The surface this nanobody covers on its target, a radical SAM protein, is built from loops, strands and short stretches of helix. It is rich in aromatic side chains, with polar and charged groups scattered among them.

Target: MNTIAYIIKNNLYLNITNSCSNDCTFCIRQKPHAFNDEFELWLDHEPSEVEILTSIKQPETFDEIVFCGYGEPLTRLAMVKSVAKYLKNKGCMIRVDTNGTSNLIHKKNIVPELVGLVDTVSISLNAHNAELYSELCCPKFGIKTFEEVLKFARLCKKLLPRTQLTVVEFPKVDIPACQKIADDIGVTLKIRRYYEEDYAGFK

Starting nanobody: QVQLQESGGGLVQAGGSLRLSCAASGSISGGNIVGWYRQAPGKQRELVAVIINRVTSYADSVKGRFTISRDNAKNTVYLQMDSLRPEDTAVYYCNAFYLFLPFFNYWGQGTQVTVSS

This is the structural model for those sequences.
């Protein structure tokens, strides 16, 4: 079954694409349907606007509506904007969880297009330098991707109400260095510890 | 349902070797962070080794002696433990976690490793 909208604690999450700009070795790309039938974040097709809107129930009751799923939501920029506009008209708070490569994907600065639609952008930093980032995330745009993610974060900090960076605590990642990057940009760093059950609420 | 099952533990003399296996019951292909942890009696669970794709990392106490590897065709991760010491005695747990998906943090049941002096 396709899971478009799902609830974790007080947030509603929207899973709108399997597509990703990073060719992450983390992704289960070889057998999308074999990942786990019970887990259902793999989509049989990219949902239409009608399918997405139909899946959203009582959105104003959540703390945030979050574009976050198996793929990179900003590959579907037009869809994010359309759905976010609908939700903002209902008084919702909107967050986008992104790998930060959308300006590379769209070959322009798309951050101004999110103003008034997206309240918080959470950007996956995941490494303290370009070399490790490339090893972990296998970006389709190559080694320059890490610096473009930082540039995207600075643009989001300038234009949007809240911007944060995230990193998973992986032994080769220098967390103090990641914190310095976040401090230099003026944003918070959220550290996810992979042994914690944060957001793994299925158990 | 994704379940992790550890195997390969047992009793071994110091200086010996064991190979632990972590098999997933569901299809978990190679994008996961898979780690081996251990817990000795009365101690906190500690990281031993972790693999994500081709990137590996080890605790200092096992570096050079333990090797983590993955066989995606068998949906299995291995921990080769060489030059075992009595202080390696613990229950060893397999863990799987997805870097970009907050919903998957799976633990196995554990397998006992006992290293006699």
């Amino acid at each position: 079954m396709n899971t478009i909208a799902y609830i974790i604690k007080n947030n509603l999450y929207l899973n709108i694409t399997n597509s990703c700009s990073n060719d992450c070795t983390f992704c289960i790309r070889q057998k999308p349907h074999a990942f786990n039938d019970e887990f259902e974040l793999w989509l049989d097709h990219e949902p239409s606007e009608v399918e997405i809107l139909t899946s959203i129930k009582q959105p104003e009751t959540f703390d945030e509506i979050v574009f976050c799923g198996y793929g990179e939501p900003l590959t579907r920029l037009a869809m994010v904007k359309s759905v976010a506009k609908y939700l903002k008209n209902k008084g919702c708070m909107i967050r986008v969880d992104t790998n930060g490569t959308s300006n590379l994907i769209h070959k322009k600065n798309i951050v101004p297009e999110l103003v008034g639609l997206v309240d918080t952008v959470s950007i996956s930093l995941n490494a303290h330098n370009a070399e490790l980032y490339s090893e972990l995330c296998c970006p389709k745009f190559g080694i320059k991707t890490f610096e473009e993610v930082l540039k995207f974060a600075r643009l989001c900090k300038k234009l949007l109400p809240r911007t944060q960076l995230t990193v998973v605590e992986f032994p080769k990642v220098d967390i103090p260095a990641c914190q310095k990057i976040a401090d230099d940009i003026g944003v918070t760093l959220k550290i996810r510890r992979y042994y914690e059950e944060d957001y793994a609420g299925f158990k | 349902q994704v379940q992790l099952q550890e195997s390969g533990g047992g009793l071994v003399q110091a200086g010996g070797s064991l190979r632990l296996s972590c098999a997933a019951s569901g299809s978990i292909s190679g994008g996961n962070i898979v780690g081996w942890y251990r817990q000795a009696p009365g101690k906190q669970r500690e990281l031993v080794a972790v693999i994500i794709n081709r990137v590996t990392s080890y605790a200092d106490s096992v570096k050079g002696r333990f090797t983590i590897s993955r066989d995606n065709a068998k949906n299995t991760v291995y921990l080769q433990m060489d030059s075992l010491r009595p202080e390696d005695t613990a229950v060893y747990y397999c863990n799987a976690f997805y870097l970009f998906l907050p919903f998957f943090n799976y633990w196995g049941q554990g397998t006992q490793v006992t290293v006699s002096s």

Every structure and binding outcome here is computed, not measured. Numbering runs sequentially along each chain rather than following an antibody scheme. Mutated residues are always the binder's, and the residues they touch are the target's. Each variant is compared with the parent sequence, the best design so far, and only improvements carry forward.

Problem: In CDR3, F97 rests against target V168 and Y194. What does F97→D do to binding?

Solution: It greatly impairs predicted binding, and no reliable pose emerges. Burying a carboxylate against these largely nonpolar neighbors probably costs too much.

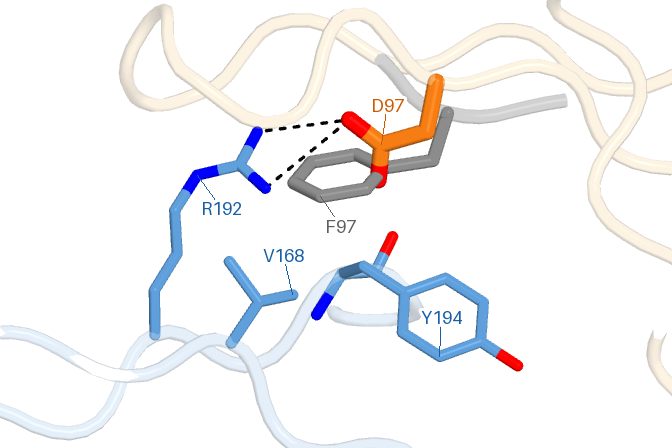
F97→D near target V168, R192 and Y194, with the old side chain gray, the new one orange and target residues blue. Dashes in these pictures mark polar contacts in a single prediction; the text counts only contacts that most of the models share.

Problem: Does V50→T/F103→I make the binder stick better? V50 in CDR2 contacts F170, P171 and Y194, while F103 in CDR3 meets Y6, I8 and F202.

Solution: No, predicted binding stays roughly where it was. T50 only grazes the same partners, and I103 lies against I8 and Y199, suggesting that another hydrophobic side chain can stand in for the ring.

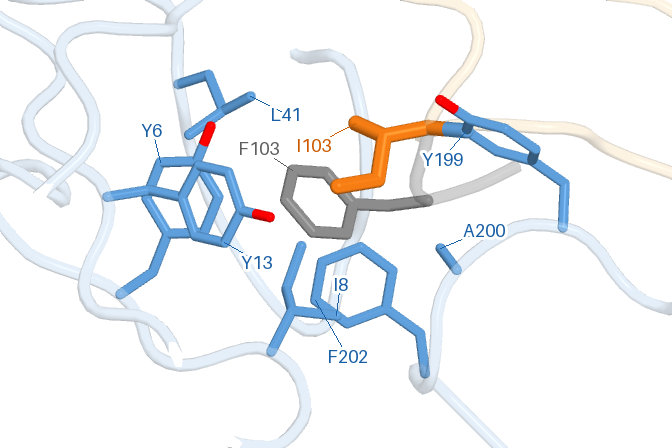
F103→I among target Y6, I8, Y199 and F202.

Problem: Is S29→R/V55→L/Y98→F/F100→W at least as good as the parent sequence? S29 in CDR1 has no stable partner, and V55 in CDR2 touches E135, L136, F170 and K172. In CDR3, Y98 meets F35, and F100 meets F26, S124 and C137.

Solution: Yes, it is predicted to roughly match it. In a shifted pose, R29 contacts T25 and hydrogen-bonds to Y70, while W100 leans on Y70 and bonds to its backbone. L55 loosens, however, and binder F98 and F104 lose target F35. Gains and losses may cancel.

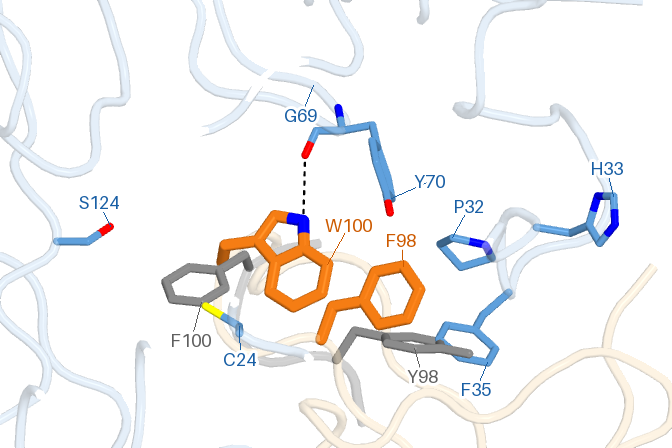
F100→W and Y98→F with target F35, G69, Y70 and S124.

Problem: Is I33→A/V55→I/L101→Y/F103→G likely to harm binding? I33 in CDR1 brushes V168 and Y194, L101 in CDR3 sits on G69, and V55 and F103 hold the patches around L136 and I8.

Solution: Yes, predicted binding is weaker, with no dependable pose. Glycine removes a hydrophobic side chain and tyrosine may crowd G69, but neither effect is isolated.

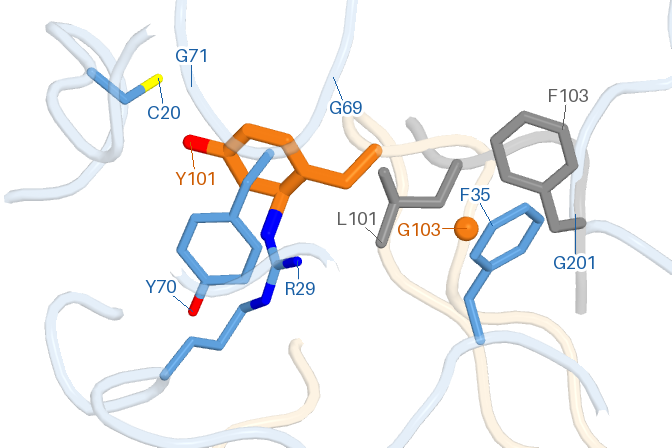
L101→Y and F103→G with target F35, G69 and Y70.

Problem: How does S29→G/F97→H/P102→T/Y106→E affect binding? S29 lacks a partner and F97 meets V168 and Y194. Further along CDR3, P102 touches Y199 and Y106 skims N36.

Solution: It impairs modeled binding and leaves the placement uncertain. Making CDR3 more polar may suit these mostly nonpolar contacts poorly.

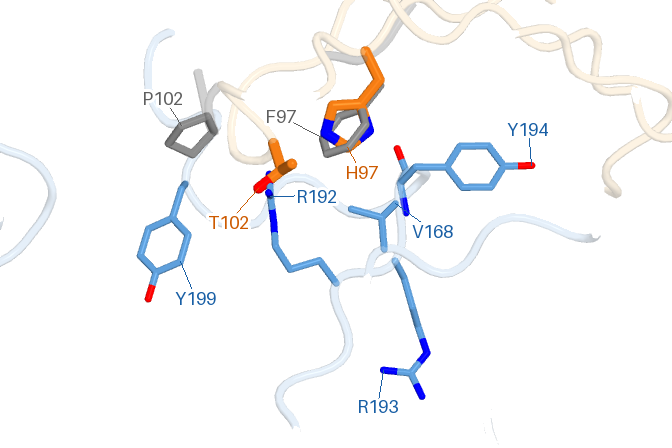
P102→T and F97→H laid onto the parent's pose, beside target V168, Y194 and Y199.

Problem: Does S27→L/I33→V/L101→E/F104→I tighten the binder's grip? S27 in CDR1 contacts A34 and F35, I33 grazes V168 and Y194, L101 touches G69, and F104 in CDR3 meets F35 and F39.

Solution: No, computed binding gets worse, and the pose is unresolved. A charge at the nonpolar contact of position 101 is one plausible cause.

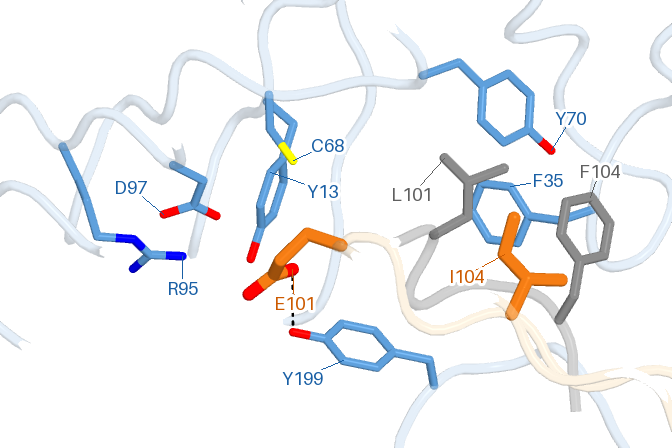
L101→E and F104→I with target F35, C68, Y70 and Y199.

Problem: Does V55→H/Y98→R/L99→Y/F103→I keep up with the parent sequence? L99 in CDR3 touches V168 and makes a backbone hydrogen bond to R192. V55, Y98 and F103 sit by L136, F35 and I8, respectively.

Solution: No, it is predicted to fall far short, without a trustworthy pose. F103→I is tolerated in an earlier combination, so suspicion falls on the added bulk or polarity elsewhere.

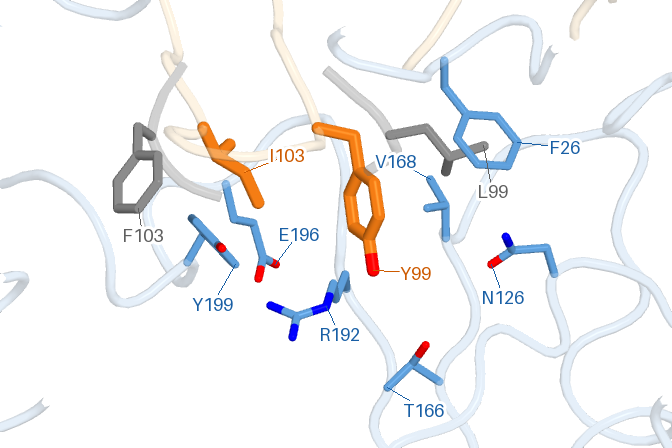
L99→Y and F103→I with target V168, R192 and Y199.

Problem: Would I52→V/L101→D hurt binding? I52 in CDR2 lies against L136 and F170, and L101 against G69.

Solution: Yes, the predicted harm is large, and the binder finds no convincing position. Acid at 101 again accompanies a loss, although shortening I52 could contribute.

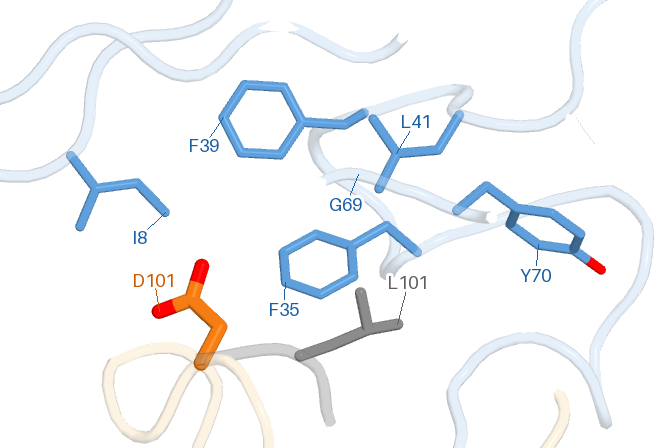
L101→D among target F35, L41, G69 and Y70.

Problem: What happens with F100→D/P102→R/F103→Y/Y106→S? F100 contacts F26, S124 and C137, P102 meets Y199, F103 covers the I8 patch, and Y106 brushes N36.

Solution: Predicted binding drops sharply. There is no reliable pose to inspect, but charging the hydrophobic tip of CDR3 probably makes it harder to bury.

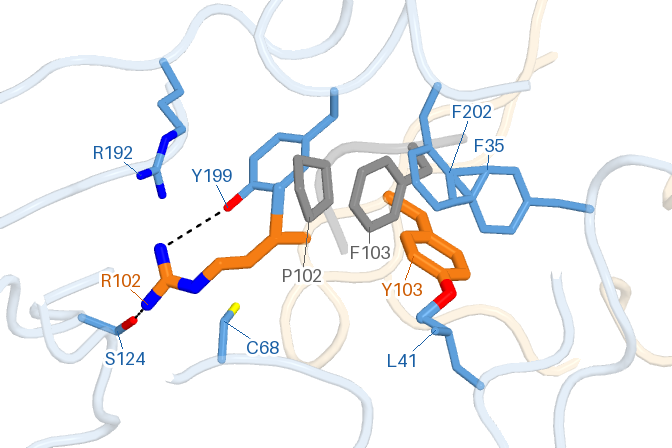
F103→Y and P102→R with target L41, R192, Y199 and F202.

Problem: Does I52→Y/N53→Y/Y98→F/L101→V help the binder stick? In CDR2, I52 touches L136 and F170, and N53 touches T25. Y98 meets F35, and L101 meets G69.

Solution: No, modeled binding is far worse, with no settled pose. The new rings may overfill the space around CDR2, though the CDR3 mutations could share the blame.

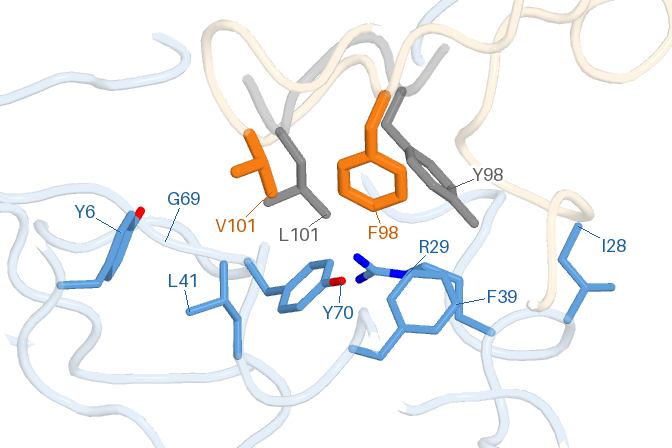
L101→V and Y98→F with target F39, L41, G69 and Y70.

Problem: Does F100→W alone clear the bar set by the parent sequence? It enlarges the ring that touches F26, S124 and C137.

Solution: Yes, predicted binding is about equal. W100 hydrogen-bonds to the Y70 backbone, and binder W107 gains target Y195, but binder Y98 and F104 lose target F35. It looks like an even trade.

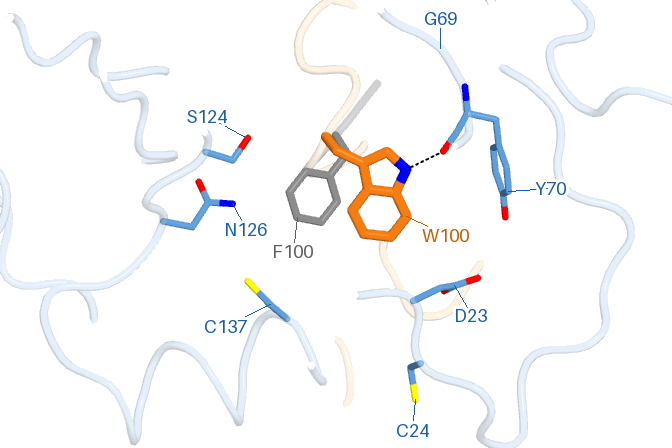
F100→W with target Y70, S124 and C137.

Problem: Is F100→Y likely to be harmful? It adds a hydroxyl to that same ring beside F26, S124 and C137.

Solution: No, it is predicted to be beneficial, and this variant becomes the parent sequence. The pose shifts, and Y100 hydrogen-bonds to N22 while nestling against N22, N99 and S124. Binder Y98 loses target F35. Tyrosine seems to suit this polar recess by keeping the ring and supplying a hydrogen-bonding tip.

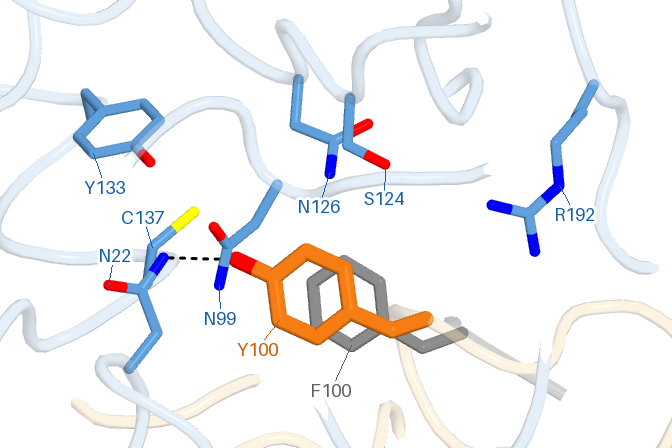
F100→Y with target N22, N99, S124 and C137.

Problem: What does G30→R/F97→G do to binding? G30 in CDR1 grazes F26, and F97 rests on V168 and Y194.

Solution: It enhances predicted binding, and both mutations carry forward. Their own contacts do not explain why, as R30 has no lasting partner and G97 only skims Y194.

The binder moves, however. Its I33 settles onto target Y194, and its R54 and S57 hydrogen-bond to the backbones of target E135 and K172, while its Y37, V50 and V55 give up some packing. Removing the ring may permit this adjustment without burying a charge as aspartate would, but neither mutation is tested alone.

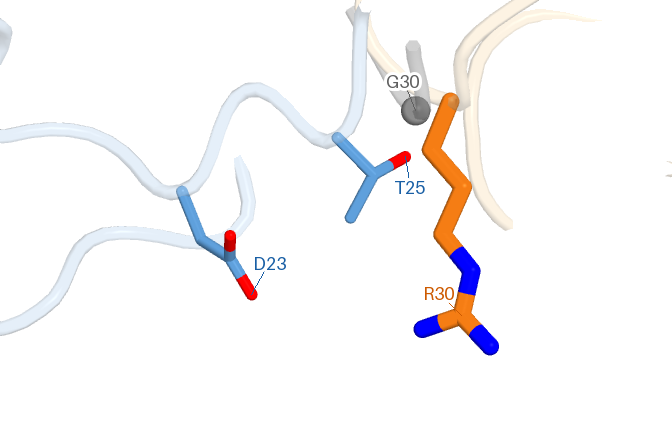
G30→R with target D23 and T25.

Problem: Does G31→F/N95→T/F104→L/N105→Q make the binder hold on better? G31 in CDR1 brushes F26. In CDR3, N95 grazes Y194 and Y195, and F104 contacts Y6, F35, L41 and Y199. N105 touches Y194 and Y195 and hydrogen-bonds to the backbones of Y194 and E197.

Solution: Yes, computed binding improves, and all four join the parent sequence. T95 hydrogen-bonds to Y194, Q105 keeps the bond to its backbone, and both press against it. L104 meets L41 and F202, while F31 finds no regular partner.

As the pose shifts, binder R30, I33 and Y37 gain packing against target F35, F170 and Y194, respectively, though binder Y37, S57 and Y98 lose hydrogen bonds. A closer fit around Y194 may explain the gain, but the credit belongs to the set.

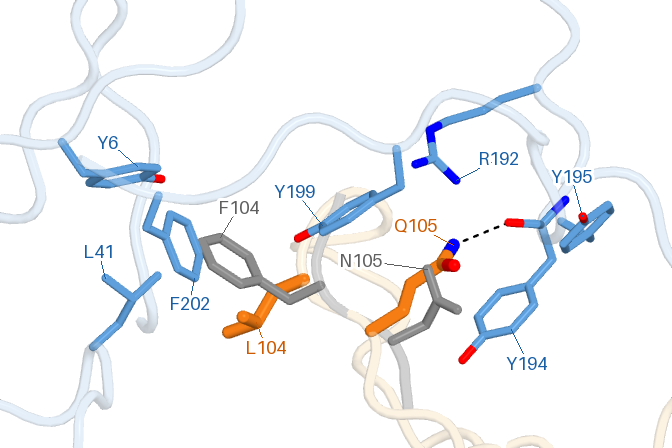
F104→L and N105→Q with target L41, Y194, Y195 and F202.

Problem: Does I33→Q/Y58→K measure up to the parent sequence? I33 now lies against F170 and Y194, and Y58 in CDR2 just reaches P171.

Solution: No, it is predicted to fall short. The binder adopts a different pose in which Q33 only brushes Y194 and K58 has no consistent contact. A polar amide probably fits those aromatic neighbors less well than isoleucine, although K58 may also matter.

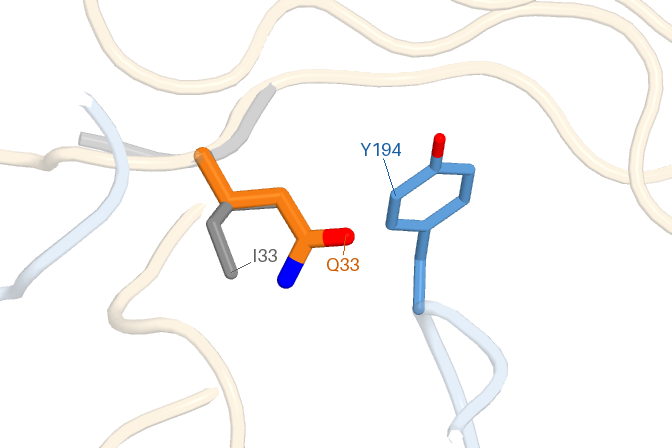
I33→Q beside target Y194, with the parent binder laid onto the variant's pose.

The best design overall carries G30→R/G31→F/N95→T/F97→G/F100→Y/F104→L/N105→Q. It has a confidently modeled interface and is predicted to bind far better than the starting nanobody.

Final nanobody: QVQLQESGGGLVQAGGSLRLSCAASGSISRFNIVGWYRQAPGKQRELVAVIINRVTSYADSVKGRFTISRDNAKNTVYLQMDSLRPEDTAVYYCTAGYLYLPFLQYWGQGTQVTVSS

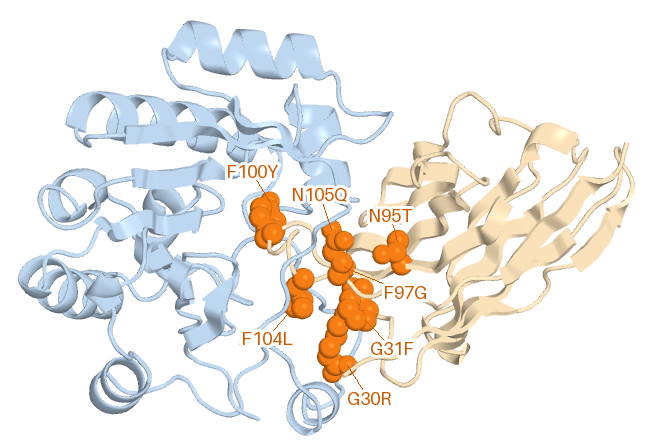
The final complex, with the target pale blue, the binder pale orange and side chains that differ from the start as orange spheres.

The predictions favor a largely hydrophobic CDR3 tip with a well-placed hydroxyl. Binder Y100 bonds to target N22, L99 covers L136 and C137, L101 covers L41, G69 and Y70, and nonpolar side chains at 103 and 104 meet I8, L41, Y199 and F202. Target Y194 is another hub, surrounded by binder I33, Y37, T95, Q105 and W107, an arrangement in which position 97 can be as small as glycine. In CDR2, compact aliphatic residues at 50, 52 and 55 suit the patch around target L136 and F170.

The predictions argue most directly against aspartate at binder position 97. With less certainty, because the mutations come in groups, they also disfavor charges at 100 to 102, a polar residue at 33, and bulky rings at 52 and 53.